# Minibinder mutations against the Rotaria NHL repeat-containing protein

Target, the NHL repeat-containing protein from Rotaria (possibly one domain of it): MKWEEGAKQGIVVAGGQGEGNSLTQLNDPEGVVVDQLGTVYVADLGNHRIMRWPKGATQGSVIVGKNGYGAQSNQLACPIGLSFDRHGNLYVVDYGNNRVQKFNIE

Starting binder: QDVELDVDVDNPEEVLKEARKMLGLEEDVDEEDVASILLTAGRAIYRALKRFPGLPVRGYSYEEAIRRLRMLAQLMHALGLISDEEYEELIQ

Folding the sequences together gives this model.
Amino acid sequence: MKWEEGAKQGIVVAGGQGEGNSLTQLNDPEGVVVDQLGTVYVADLGNHRIMRWPKGATQGSVIVGKNGYGAQSNQLACPIGLSFDRHGNLYVVDYGNNRVQKFNIE
Amino acid sequence: QDVELDVDVDNPEEVLKEARKMLGLEEDVDEEDVASILLTAGRAIYRALKRFPGLPVRGYSYEEAIRRLRMLAQLMHALGLISDEEYEELIQ
């Protein structure tokens, strides 16, 4: 079942240079969002982080979870979902910590 | 629908308040965003549990994670965010 007509299969991007291995598991549509500029955000569940690929980028960057697995405000545990609000905030379904976290990105 | 929920499912303000509490959302999150986040979280949790049975949740057994998903699904359904068909799928 797709969350609506716009739900997508996982996205494969060239440029998995050490940072791209998480993209092979993008079959979970709630764990990927694309913004109006075409930037792809990915909940990298197994590495407990959120990745970002600007449109056309061959290499992604970590924007949340740089401090590894954990429950601190700058950490995630098995993030499984992403959502943007209308103000540009990113919400992460931080499943292993039983919470949703709000991040102001940009 | 209300077996494990202590809220008036016909009162959207109470349902949203419970959703905010369950999701750990601060007061600075608008009610419209709470509904959207609830929908995303419920669907994400369902898919994760189907794809990765036993995916760890700190302090929760697998059975408790399933029970939590069912409670979230009830809130989603009460707010009209999902169809009866999707609701039945989520609570299996």

All structures and effects here were predicted by computation, and none was measured.

## The N98 edge and the central face

The first mutant carried Y60→L, at a binder loop tyrosine that lay against target N98 and hydrogen-bonded to it. Predicted binding was unchanged, and the starting design remained the baseline. Leucine kept the contact without the hydrogen bond, which suggested that the hydroxyl contributed little.

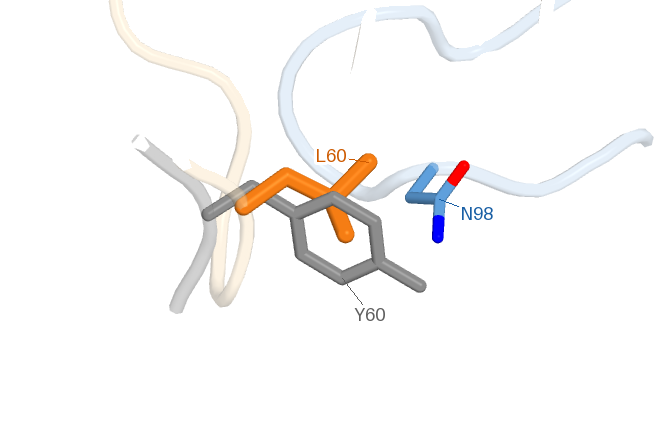
Y60→L beside target N98, with the old side chain in gray, the new one in orange and target residues in blue. In every panel, a dashed line is a polar contact in that particular model; the text counts only contacts that most of the models share.

The next mutant combined L25→I, A44→M and F52→G. Loop residue L25 had touched target Y91 and V100, A44 in helix 2 had rested on target E30 and I80, and loop residue F52 had no consistent partner. Predicted binding was sharply reduced, and the set was dropped. No reliable complex emerged. Methionine may have overfilled the alanine's space, though the other mutations could also have been responsible.

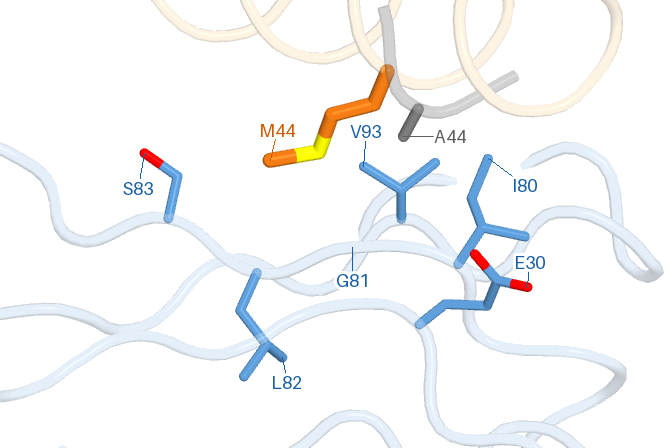
A44→M with target E30, I80, G81, L82, S83 and V93.

S36→E, V57→R and R58→P came together. S36 in helix 2 had grazed target S83. In the loop after that helix, V57 had touched target Y95, while R58 had hydrogen-bonded to target N97 and, backbone to backbone, G96. The trio was predicted to weaken binding and was discarded. The binder shifted, with R57 bonding to G96 and N97 and E36 reaching target M1. Proline has no backbone NH or polar side chain, so losing R58's bonds was a plausible cause.

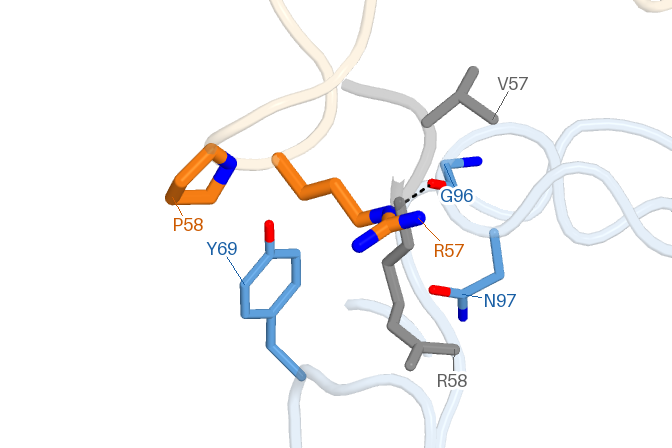
V57→R and R58→P near target Y69, G96 and N97, with the old binder overlaid on the new pose.

## The Y91 patch and the flanks of Y95

V29→L lengthened a binder loop residue that rested on target Y91. Predicted binding improved, and this mutant became the baseline. Leucine still met Y91, while binder E26 replaced binder D28 in a salt bridge with target K102, and binder S36 gained a hydrogen bond to target S83. The longer side chain may have seated this end of the binder better, despite some lost contact with target V100.

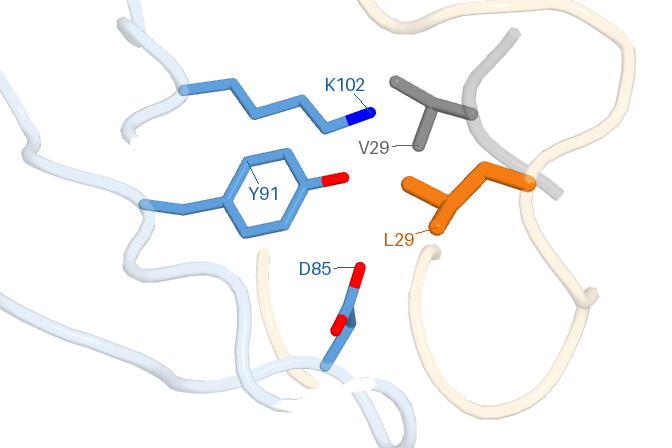
V29→L with target D85, Y91 and K102.

Y60→L was tried on the new baseline, again removing the tyrosine bonded to target N98. It left predicted binding about the same and was not kept. Both L60 and binder V57 now touched N98, so simple contact seemed sufficient there.

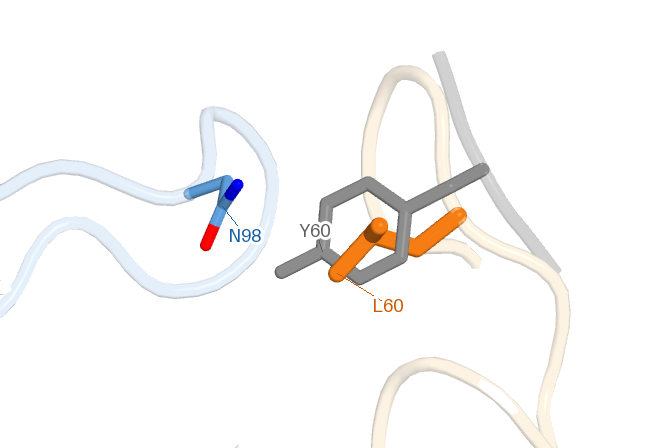
Y60→L next to target N98.

I45→G removed a helix 2 side chain that lay against target Y95. The mutant was predicted to weaken binding greatly and was rejected. Glycine only skimmed target I80 and Y95. It probably left a hydrophobic gap, and its flexibility may also have loosened the helix.

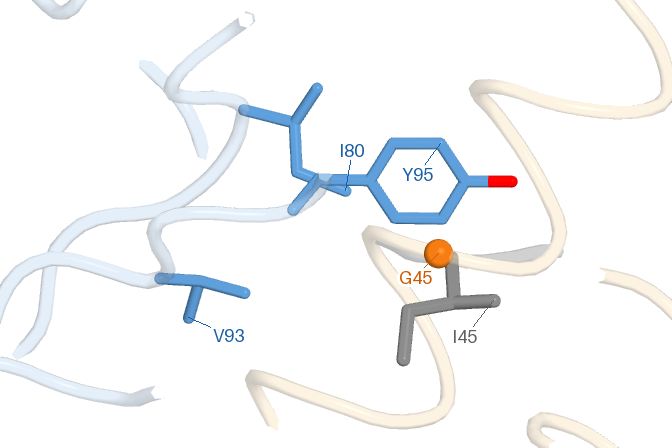
I45→G with target I80, V93 and Y95.

L29→R, R43→N and R68→S altered three separate sites. L29 had touched target Y91, R43 in helix 2 had leaned on target E30, and R68 in helix 3 had hydrogen-bonded to target N98. Predicted binding fell steeply, so the baseline stood. The model could not place the binder reliably. A charge against Y91 or the shortening of either arginine could have been the cause.

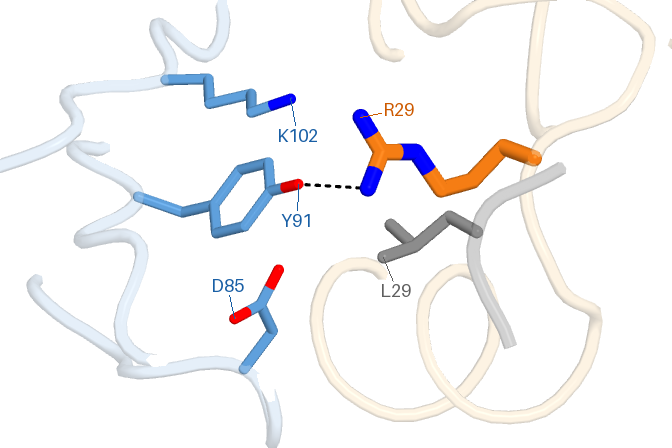
L29→R near target D85, Y91 and K102.

L29→I swapped the leucine on target Y91 for its isomer. Predicted binding was greatly reduced, and leucine stayed. Isoleucine still reached Y91, but the binder lost the bonds from E26 to target K102 and from S36 to target S83. Branching near the backbone, as in the original valine, may suit this loop less well, although the contacts did not explain so large a drop.

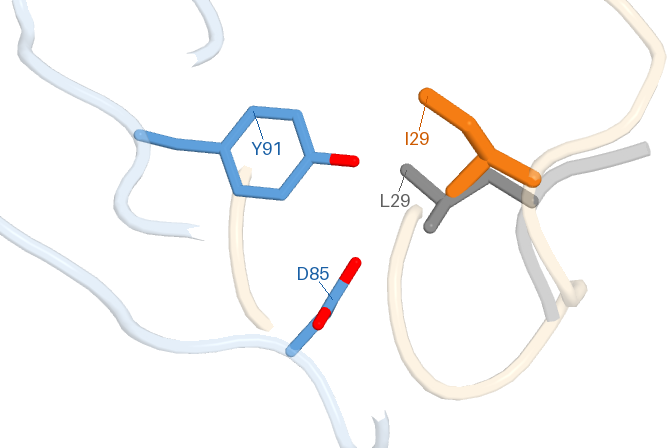
L29→I beside target D85 and Y91.

## Helix 2 and the loop along G96 to N98

Another mutant joined R51→K, Y60→L and A65→Q. R51 in helix 2 had hydrogen-bonded to target N27, Y60 had bonded to target N98, and A65 in helix 3 had only brushed target Y95. Together they were predicted to strengthen binding, and all three entered the baseline. Q65 hydrogen-bonded to Y95, K51 scarcely reached N27, and L60 stayed on N98. The glutamine's new bond was a likely contributor, but it was never tested alone.

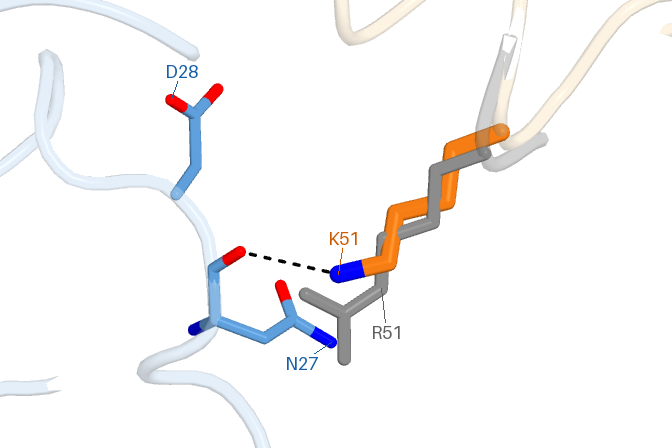
R51→K with target N27 and D28.

I37→M, L49→F and R58→H followed. In helix 2, I37 had touched target Y91 and L49 had grazed target Y95, while R58 had contacted target A71, G96 and N97. The result was a large reduction in predicted binding, and none was retained. M37 spread onto target S83 and V100, and F49 remained marginal. H58 kept the backbone bond to G96 but lost the A71 contact and the N97 hydrogen bond, which may have outweighed the extra packing.

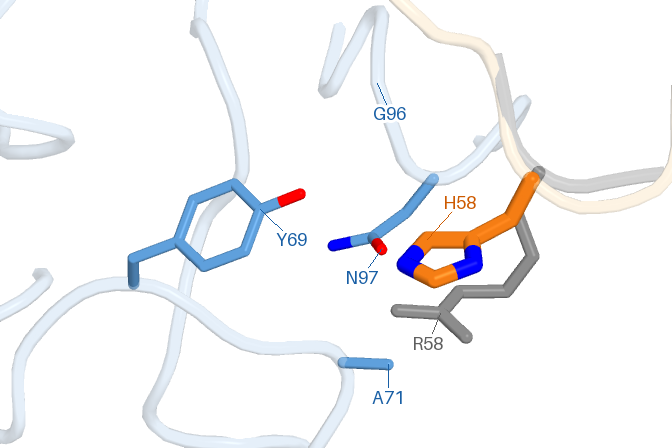
R58→H with target Y69, A71, G96 and N97.

R47→I replaced a helix 2 arginine that lay over target D28 and P29 and formed a salt bridge with target E30. Predicted binding was essentially unchanged, and the baseline kept arginine. Isoleucine touched only P29, suggesting that the salt bridge was dispensable.

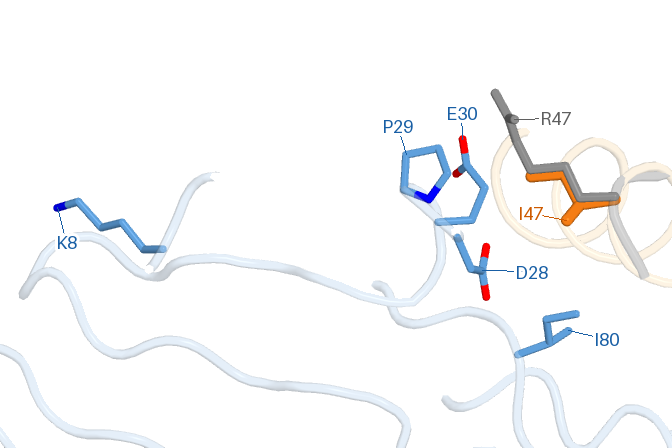
R47→I with target K8, D28, P29, E30 and I80.

L29→D, R43→E and A44→T were made at once. L29 had contacted target D85 and Y91, R43 had met target E30, and A44 had sat against target E30 and I80. The combination was predicted to weaken binding severely and was set aside. No dependable binding mode was found. The new carboxylates may have been repelled by D85 and E30, and threonine may have crowded the alanine's site.

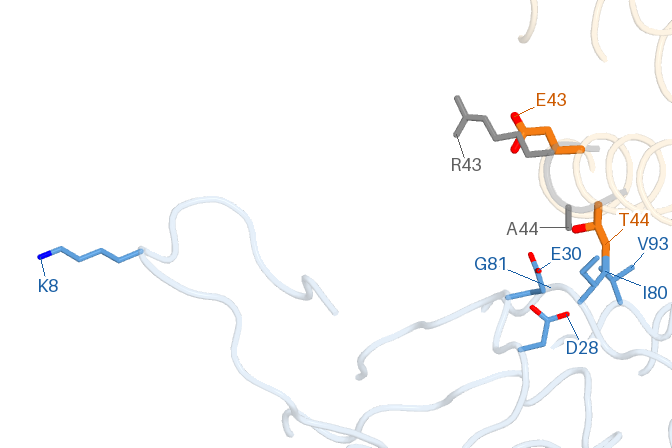
A44→T and R43→E with target K8, D28, E30, I80, G81 and V93.

The next set was F52→G, R58→S and E86→F. F52 now rested on target L45, R58 contacted target A71, G96 and N97, and binder E86 in helix 4 had no regular partner. Predicted binding was reduced, leaving the baseline in place. Neither G52 nor F86 engaged the target, and S58 held only the backbone bond to G96. Lost side-chain contacts at 52 and 58 could each have mattered.

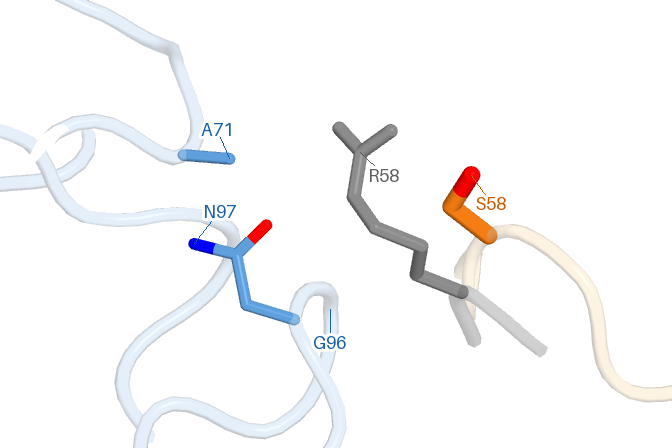
R58→S with target A71, G96 and N97.

L60→Q put a polar side chain where leucine touched target N98. It made no real difference to predicted binding and was not adopted. Glutamine made the same contact, consistent with a tolerant position.

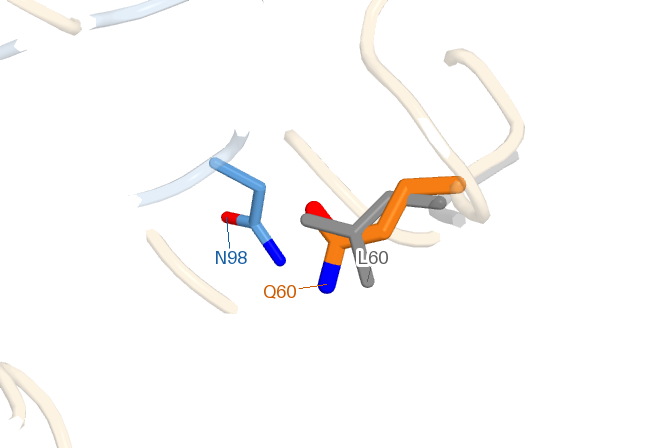
L60→Q beside target N98.

## The acidic patch and the rim at V100 and K102

E26→D, A48→I and F52→R were combined. Loop residue E26 had paired with target K102, A48 in helix 2 had touched target I80 and Y95, and F52 had touched target L45. Predicted binding held level, as did the baseline. D26 kept the salt bridge, I48 also reached target E30, and R52 paired with target D28 and E30. Binder T40, R43 and A44 lost contact with E30, perhaps cancelling those gains.

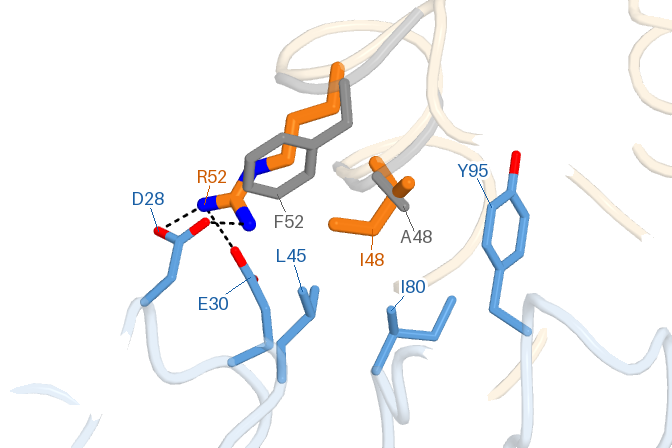
A48→I and F52→R with target D28, E30, L45, I80 and Y95.

E26→F, D30→A and A44→K changed the binder's partners for target K102, R86, and E30 and I80, respectively. Predicted binding was heavily reduced, and the mutant was abandoned. Its placement on the target was uncertain. Removing acids beside basic target residues may have hurt, as may enlarging A44, whose replacements all came in mutants without a reliable pose.

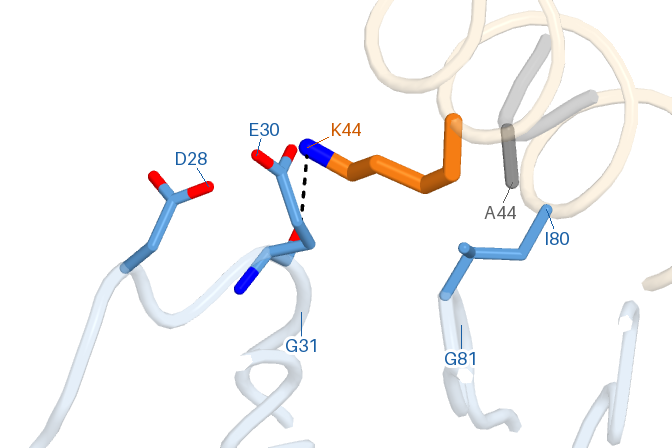
A44→K with target D28, E30, G31, I80 and G81.

S36→R, R47→Y and L49→M all lay in helix 2. S36 had hydrogen-bonded to target S83, R47 had contacted target D28, P29 and E30, and L49 had hardly reached target Y95. Predicted binding was improved, making this the new baseline. R36 bonded to the backbone of target F84, Y47 lay against target D28, and M49 settled onto Y95. Flexible methionine may have reached the ring better than leucine or phenylalanine, though its effect was not isolated.

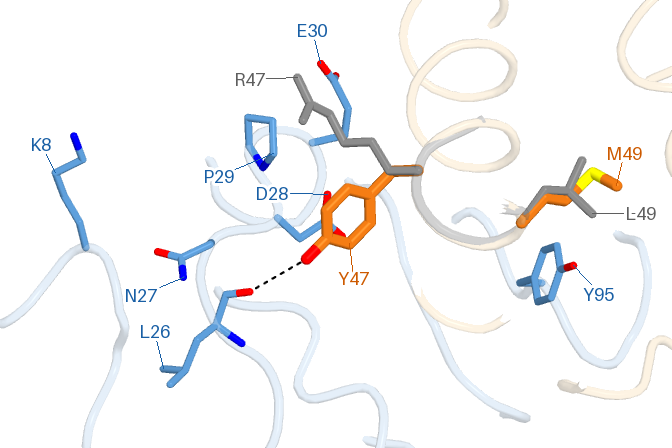
R47→Y and L49→M with target K8, L26, N27, D28, P29, E30 and Y95.

L23→K introduced a charge in helix 1 where leucine covered target V100. This was predicted to weaken binding drastically, and leucine was retained. The model gave no trustworthy complex, probably because lysine was a poor partner for the nonpolar valine.

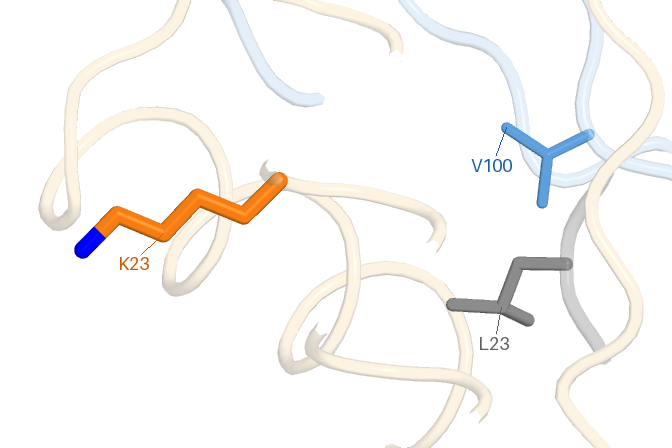
L23→K near target V100, with the mutant superimposed on the baseline's pose.

## What the target favors

The best design carried V29→L, S36→R, R47→Y, L49→M, R51→K, Y60→L and A65→Q. Its modelled interface was confident, and its predicted binding was greatly improved over the start.

Final binder: QDVELDVDVDNPEEVLKEARKMLGLEEDLDEEDVARILLTAGRAIYYAMKKFPGLPVRGLSYEEQIRRLRMLAQLMHALGLISDEEYEELIQ

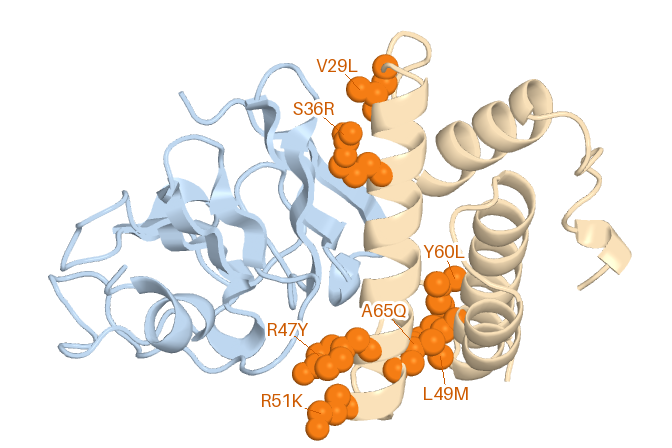
The final complex, with the target in pale blue, the binder in pale orange and the side chains that differ from the start as orange spheres.

The predictions favored hydrophobic cover for target V100, Y91 and Y95, supplied by binder L23, L29 and I45. Single mutations gave the clearest evidence here, arguing against lysine at 23, isoleucine at 29 and glycine at 45.

Evidence from combined mutations was less certain. It favored a small alanine at binder position 44 against target E30 and I80, arginine at 58 bonded to target G96 and N97, and an acid at 26 facing target K102. M49 and Q65 beside target Y95, and R36 at the target F84 backbone, belonged to sets that improved predicted binding. Binder positions 47 and 60 tolerated varied side chains, whereas acids at 29 and 43, facing target D85 and E30, appeared best avoided.